The target is arsenate reductase from Actinomycetes, an enzyme that reduces arsenate to arsenite; the sequence used may represent one domain. Its site combines charged helical surfaces with neighbouring loops and a short stretch of strand.

Target sequence: MEIWINPACSKCRGAISLLDAEGAQYTVRRYLEDVPTEDEIQDVLERLGLEPWDITRTQEAVAKELDLKSWARDAGSRGRWIKALAEHPKLIQRPIITADDGTAVVARTEEAVRDALTRM

Starting binder, a 72-residue minibinder: SARERLERVAEIAKKYAEIMDRKIAAASPGERERLKEMKRQQMARYARMYERRAREAEEEERERRRRGGGHQ

This is the structural model for those sequences.
Amino acid sequence: MEIWINPACSKCRGAISLLDAEGAQYTVRRYLEDVPTEDEIQDVLERLGLEPWDITRTQEAVAKELDLKSWARDAGSRGRWIKALAEHPKLIQRPIITADDGTAVVARTEEAVRDALTRM
Amino acid sequence: SARERLERVAEIAKKYAEIMDRKIAAASPGERERLKEMKRQQMARYARMYERRAREAEEEERERRRRGGGHQ
């Protein structure tokens, strides 16, 4: 089990606290420092069952600078979105847990964290 | 390729479903219903992704045939 975190994010801290309380074994990825590649982002999106725009934090200043709301959300644009996430990792929604069964979840609630625990 | 991405999504969904079915079978009655709902929601995500990728594969094939017929 791997968790992508930003330590400054309360949802990330909450997820870690719950995983620790349940005695889960996991590795931490500080995705703002150890930035995921485009391939890693695409892989995680497939494990999530989501598209890049589904995990993009559109409230970030860089989202407005890039004018992401004007970007198409289709197959032709998917690569452009993934590249933006890799170049501007602040755009990536967090935390993301990749479970031992190879699936992933955006773990912003206790229910979502417990869902990830069921996938071990 | 679009085909390879389709196969990857199907493989992920299959592995997830098999693991969840085993956990559901072993769960208490109250926990079982919650696990079934979690499985249903995640499988719906995989199904939607699979459908999108399948449409992309069809569109890529159609576009390829169009360029081939245009003698590029």

The site includes target residues Q42 to E51, which run from a helix into a loop, along with R78, D101 to A104, D115 and R119. The binder presents two helices to it. All structures and effects reported here come from computational prediction, and none is measured. Each mutant is compared with the baseline, the most favourable design up to that point.

The binder bearing M38→L and R55→A is predicted to outperform the starting design. Both positions lie in the second helix. L38 rests against target D115 as the methionine did, and position 55 has no persistent contact in either form. Binder R45 gains contact with target L50, while binder R5 no longer lies against target E46. These small differences do not clearly explain the gain, and neither mutation can be credited alone. Both enter the baseline.

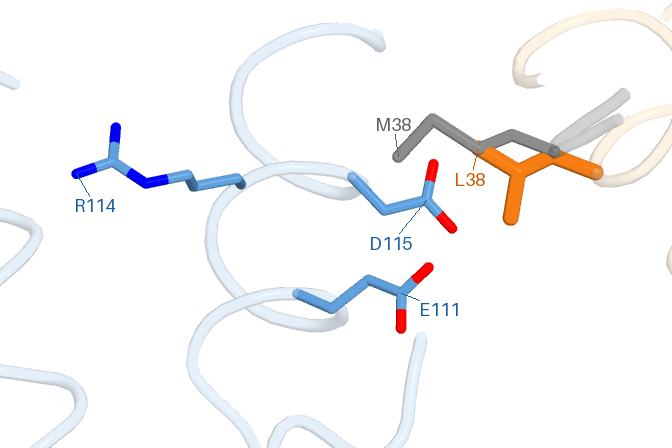
M38→L near target E111, R114 and D115, with the old side chain in gray, the new one in orange and target residues in blue. In every panel, a dashed line is a polar contact in that particular model; the discussion ignores those that don't recur across predictions.

The I12→Y and M49→L substitutions reduce predicted affinity. In the first helix, Y12 retains the isoleucine's contacts with target E46 and R47, adds a hydrogen bond to R47 and reaches G102 and T103. In the second, M49 spans target E46, G49 and L50, whereas L49 reaches only G49. Lost coverage or the bulk of the ring may outweigh the added contacts. The pair is not retained.

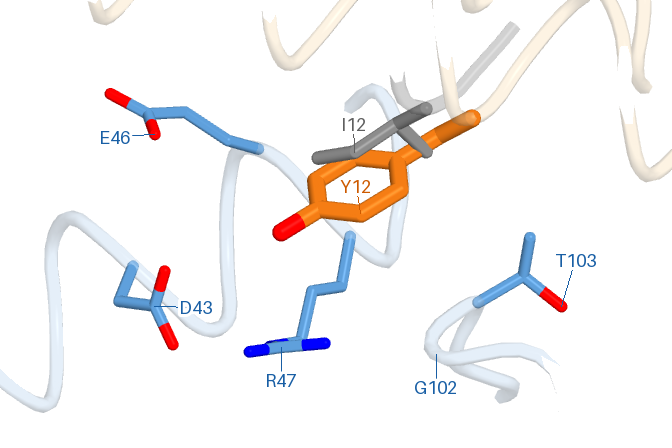
I12→Y beside target D43, E46, R47, G102 and T103.

Predicted affinity following R45→G and E56→D decreases sharply, and the binder cannot be placed reliably. In the baseline, binder R45 lies along target G49 and L50, and binder E56 contacts target A75 and forms a salt bridge with R78. Glycine removes a side chain and tends to destabilize helices, while aspartate shortens the reach of the charge. Either could contribute, and neither is kept.

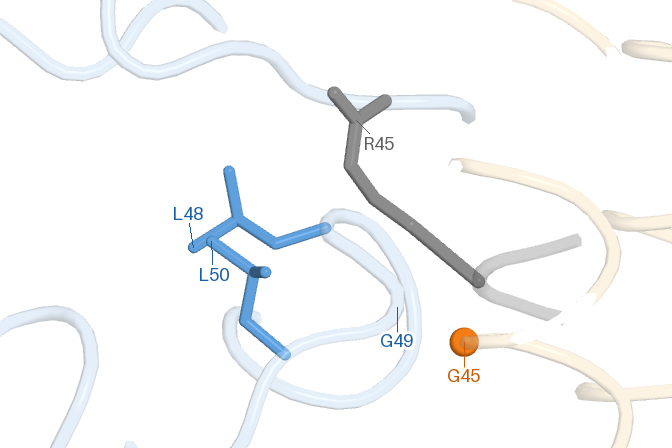
R45→G beside target L48, G49 and L50.

The Y16→Q variant is predicted to be an affinity-enhancing change. In the first helix, the tyrosine rests against target T103 and R119. Glutamine keeps the T103 contact and forms hydrogen bonds with R119 and the backbone of target R47. A slim amide that both donates and accepts hydrogen bonds plausibly suits this polar spot better than a ring. The binder also shifts: its I19 meets target R119 and its K23 pairs with target D115, while its R5, R8 and I12 lose contacts with target Q42 or E46. This mutant becomes the baseline.

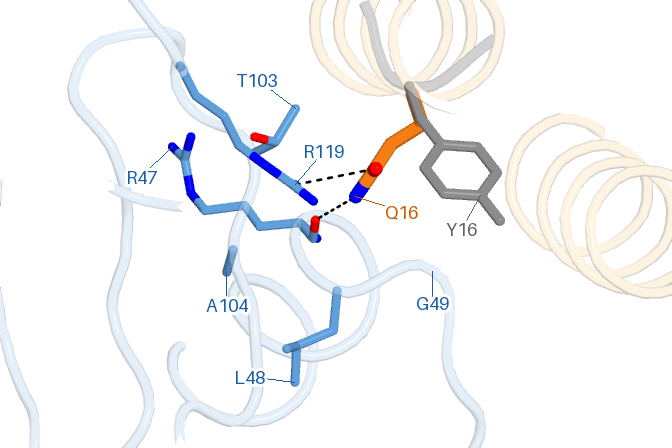
Y16→Q, with the old binder laid onto the new pose, among target R47, L48, G49, T103, A104 and R119.

The binder bearing I19→W underperforms the baseline in the prediction. One turn beyond Q16, the isoleucine lies against target R119. Tryptophan preserves that contact, reaches T118 and donates a hydrogen bond to D101. The added contacts do not explain the decline, although the large ring may be awkward to accommodate. I19 stays.

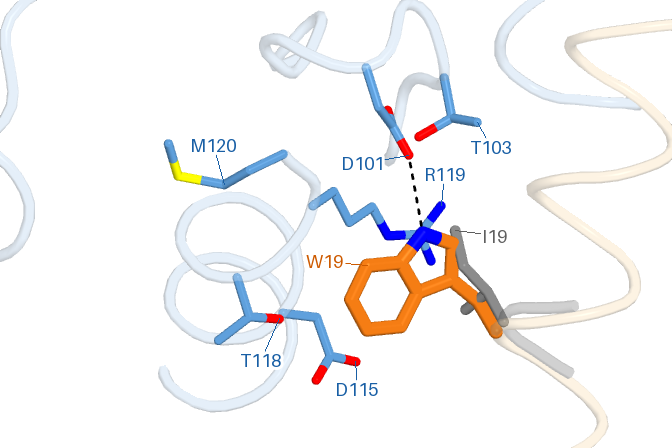
I19→W near target D101, T103, D115, T118, R119 and M120.

The I19→M substitution greatly reduces predicted affinity and leaves the binding position uncertain. Methionine is also hydrophobic, but it is unbranched and flexible. The contact with target R119 may therefore depend on isoleucine's compact, rigid shape, which tryptophan also lacks. The mutation is dropped.

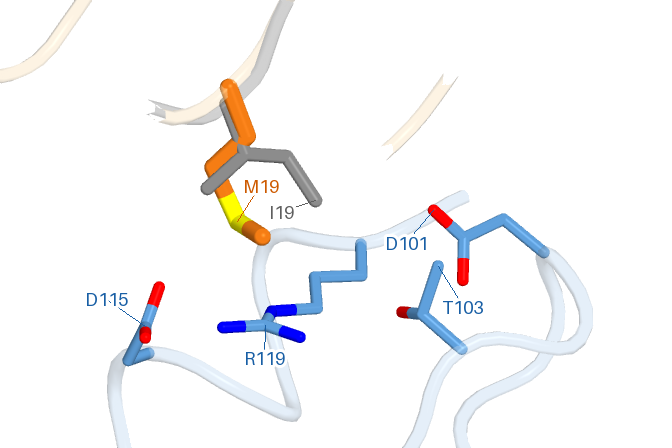
I19→M near target D101, T103, D115 and R119.

Following I12→K, computed affinity falls far below the baseline, with no dependable arrangement of the complex. Binder I12 offers a nonpolar surface to target R47. Lysine would replace it with a flexible, positively charged chain beside that arginine, a likely source of repulsion. I12 is retained.

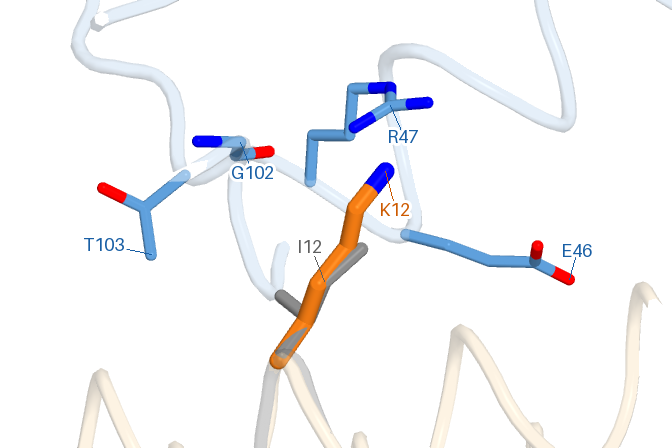
I12→K, laid onto the earlier design's pose, near target E46, R47, G102 and T103.

The Q16→E variant is predicted to be a strongly affinity-reducing change, and its placement is unresolved. Glutamate has nearly the shape of glutamine and might be expected to pair with target R119. However, its charged side chain cannot donate a hydrogen bond, which suggests that the link to the backbone of target R47 requires the amide. Q16 remains.

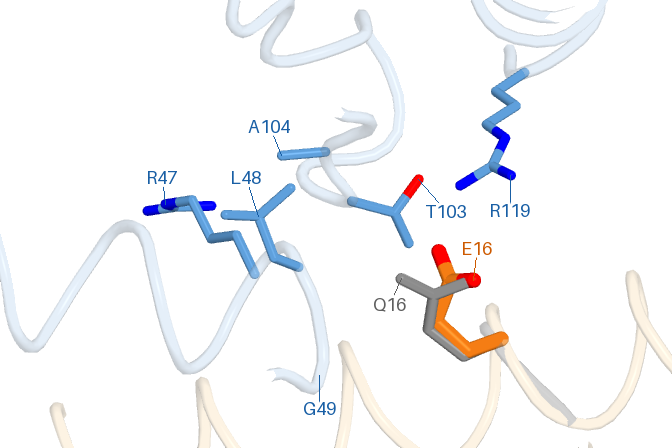
Q16→E, laid onto the earlier design's pose, among target R47, L48, G49, T103, A104 and R119.

The binder bearing I19→D is predicted to fall well short of the baseline and yields no credible complex. Aspartate could in principle attract target R119, but it removes the nonpolar contact, brings negative charge near target D101 and D115, and is a poor helix former. As with tryptophan and methionine, the loss of isoleucine's shape may matter. It is not adopted.

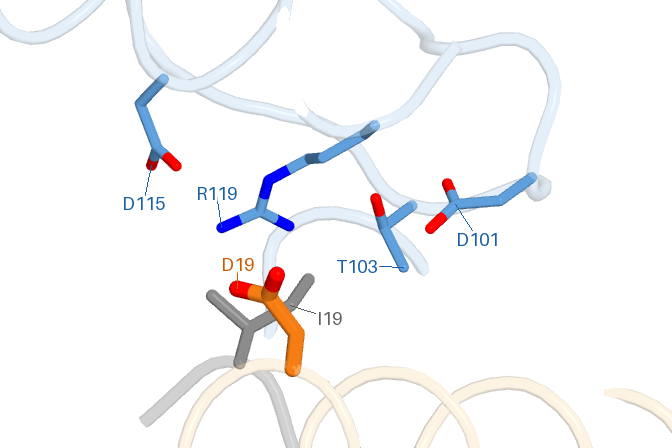
I19→D near target D101, T103, D115 and R119.

The I12→V substitution is approximately neutral with respect to predicted affinity. Valine maintains the contact with target R47 and also touches T103, and binder Q42 gains a hydrogen bond to the backbone of target L48. Unlike tyrosine or lysine, valine shares isoleucine's small, β-branched, nonpolar character, which probably accounts for the tolerance. The baseline keeps I12.

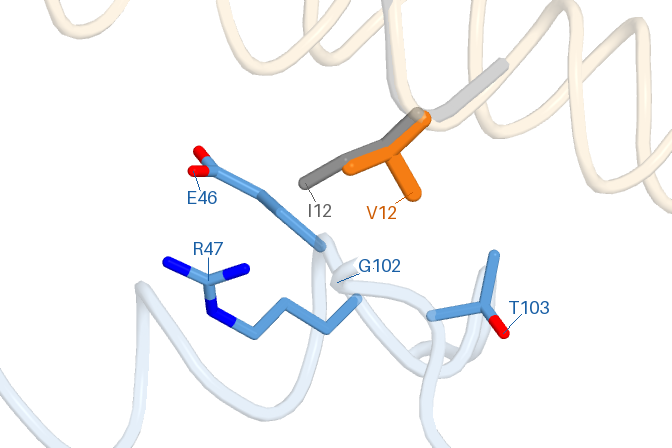
I12→V near target E46, R47, G102 and T103.

Modelled affinity following Y46→W and E56→I decreases steeply. In the second helix, binder Y46 lies against target E46 and G49 and forms hydrogen bonds with the backbone of both. Tryptophan touches target L48 and G49 but makes neither bond, and binder Q16 loses its bond to target R119. Position 56 is now out of contact with either residue, so loss of the tyrosine is the likelier cause, though it is not tested alone. Both mutations are discarded.

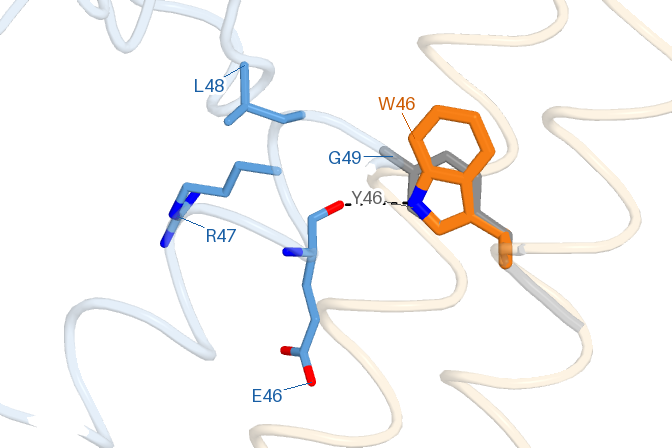
Y46→W beside target E46, R47, L48 and G49.

The variant with K23→P and R53→L carries a large predicted loss of affinity. In the baseline, binder K23 forms a salt bridge with target D115, and binder R53 forms one with target E46. Proline makes no lasting contact and may distort the first helix, while leucine only grazes E46. Binder R48 also loses its salt bridge to target E51, and binder Q16 its bond to target R119. New salt bridges from binder R5 apparently do not compensate, and the pair is set aside.

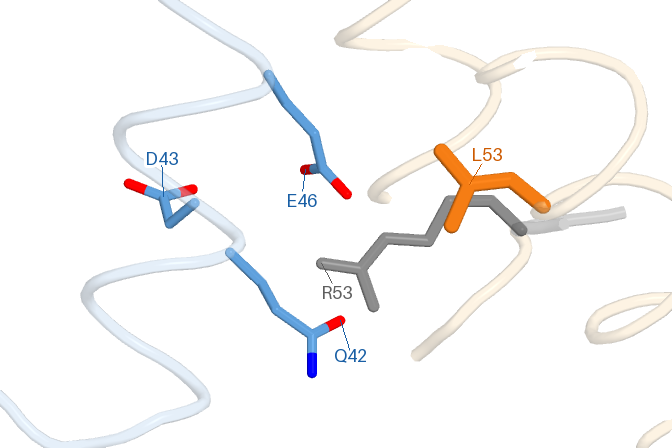
R53→L near target Q42, D43 and E46.

The binder bearing R8→E and R48→Y is predicted to underperform the baseline. Binder R8 pairs with target D43 but sits close to the like charge of R47; glutamate pairs with R47 instead. Binder Y48 exchanges the arginine's salt bridge to target E51 for contacts with A75 and R78. The bond between binder Q16 and target R119 also disappears. These losses seem to outweigh the relief of repulsion, and the baseline stands.

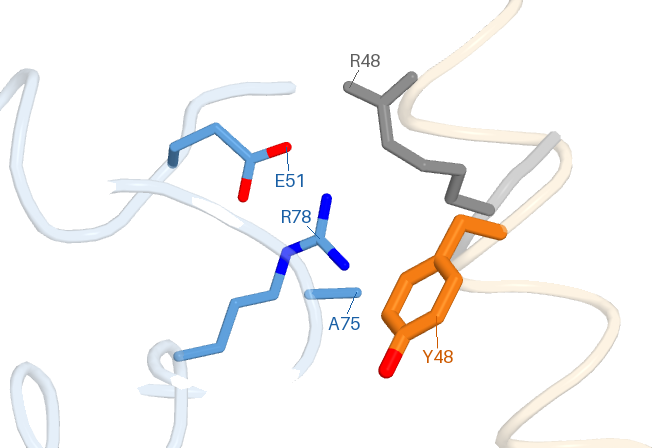
R48→Y near target E51, A75 and R78.

The I12→L and E56→K substitutions markedly reduce predicted affinity, leaving no well-defined binding mode. Leucine branches farther from the backbone than isoleucine or valine and may fit less well against target R47. Binder E56 has no regular target contact, but reversing its charge could disturb an already arginine-rich helix. The effects cannot be separated, and neither mutation is kept.

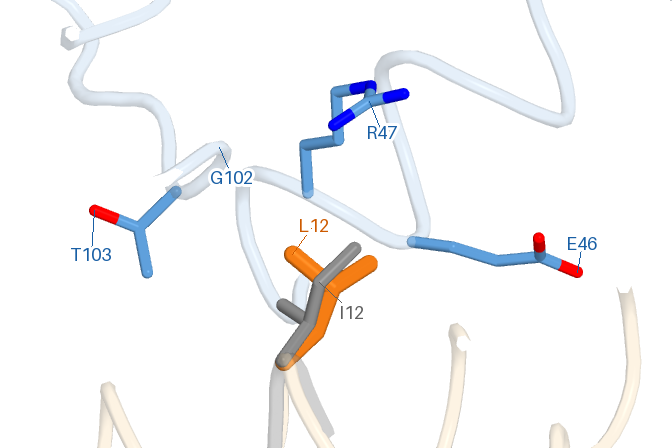
I12→L, laid onto the earlier design's pose, near target E46, R47, G102 and T103.

Predicted affinity following A57→V and H71→G is essentially maintained. Binder position 57 lies in the second helix and position 71 in the terminal loop. Neither engages the target before or after mutation, consistent with the lack of effect. The baseline is unchanged.

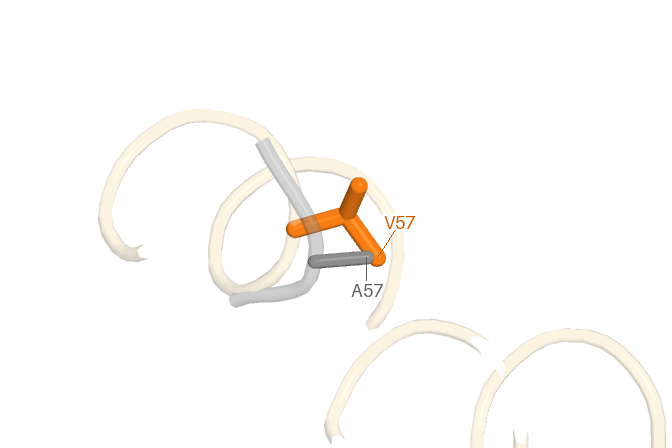
A57→V, with no target residue close enough to be drawn.

Together, K23→R and R53→I are predicted to be a strongly affinity-reducing change. Although binder R23 preserves the positive charge, it does not maintain the salt bridge with target D115. Binder I53 merely brushes target E46, and binder R48 again separates from target E51. Charge alone thus appears insufficient to hold the contact at position 23, although the change at 53 may also displace it. Neither is carried forward.

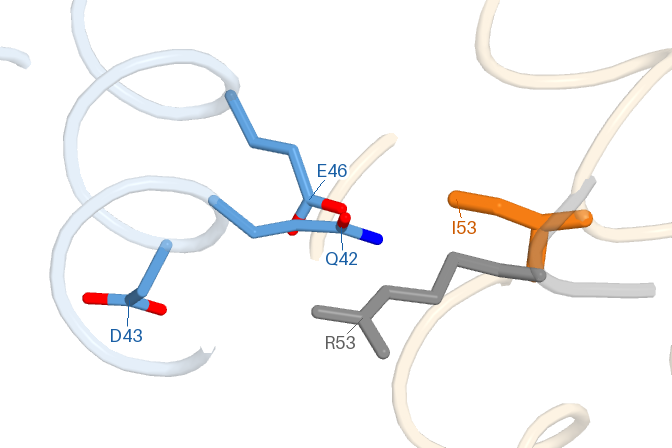
R53→I near target Q42, D43 and E46.

The binder bearing R45→Q and R52→Y performs far below the baseline in the prediction. Binder R45 forms a hydrogen bond with the backbone of target G49 and extends along L50 and E51; the shorter glutamine retains only the E51 contact. Binder R52 rests against target R78 despite their like charges, whereas tyrosine makes only a glancing contact with target Q42. Reduced coverage of the target loop is a plausible cause. Both arginines stay.

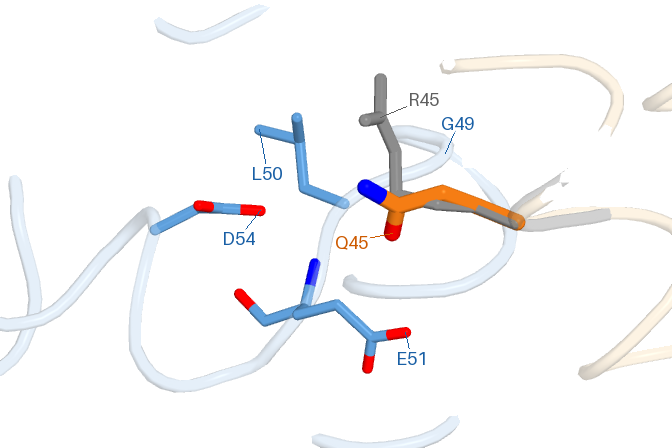
R45→Q near target G49, L50, E51 and D54.

The Y46→R and R53→K substitutions severely reduce predicted affinity, and no reliable complex emerges. Arginine removes the binder's phenolic ring from target E46 and G49, probably disrupting the backbone hydrogen bonds there. Lysine keeps the charge at binder position 53 but has less reach and fewer bonding options toward target E46. Either may be responsible, and the pair is not retained.

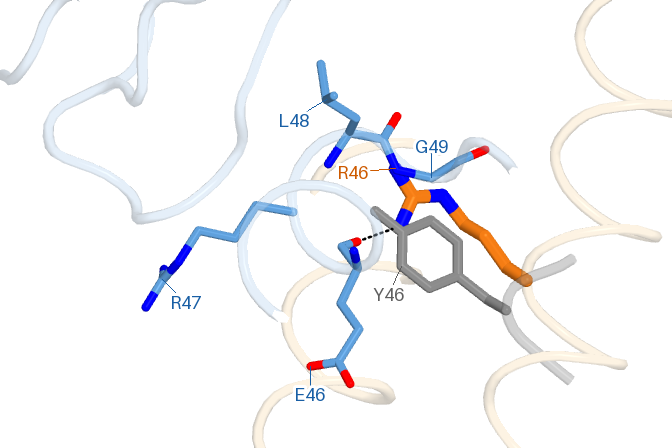
Y46→R beside target E46, R47, L48 and G49.

Following K23→S and R53→L, predicted affinity decreases substantially. Serine makes no sustained contact in place of the salt bridge to target D115, and leucine only skims target Q42 and E46. Binder Y46 no longer rests on target E46, and binder R48 loses target E51. The same losses accompany the other paired mutations at 23 and 53, suggesting that these salt bridges help position both helices. The baseline is retained.

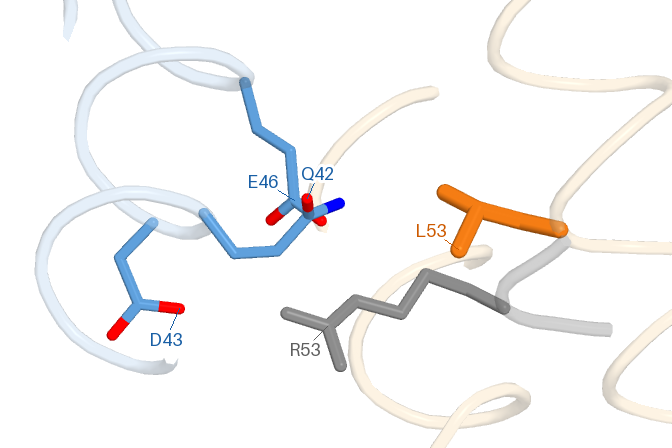
R53→L near target Q42, D43 and E46.

The best design overall carries M38→L, R55→A and Y16→Q. It is predicted to bind far better than the starting design, and its interface is modelled with confidence.

Final sequence: SARERLERVAEIAKKQAEIMDRKIAAASPGERERLKELKRQQMARYARMYERRAAEAEEEERERRRRGGGHQ

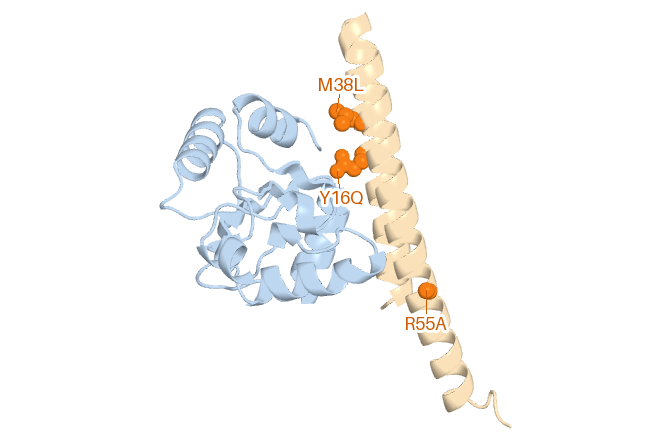
The final complex, with the target in pale blue, the binder in pale orange and side chains that differ from the start as orange spheres.

For this target, the predictions favor a neutral amide at binder position 16, linking the backbone of target R47 to R119, flanked by compact, β-branched nonpolar residues. These are isoleucine or valine at 12, against target R47, and isoleucine at 19, against target R119. On the second helix, they favor Y46 for hydrogen bonds to the backbone of target E46 and G49, with the long side chains of binder R45 and M49 covering the adjoining loop. Around this core, they favor positive residues facing the target's acids: binder R8 with D43, K23 with D115, R48 with E51 and R53 with E46. The evidence for the second helix and these salt bridges comes from paired mutations, so individual contributions are uncertain.

The predictions disfavor charged residues at binder positions 12, 16 and 19, a bulky or flexible replacement for I19, and loss of the salt bridges at 23 and 53 together. Additional contacts from large aromatic residues do not by themselves improve predicted affinity, and even similar side chains can fare poorly where shape or hydrogen bonding appears to matter.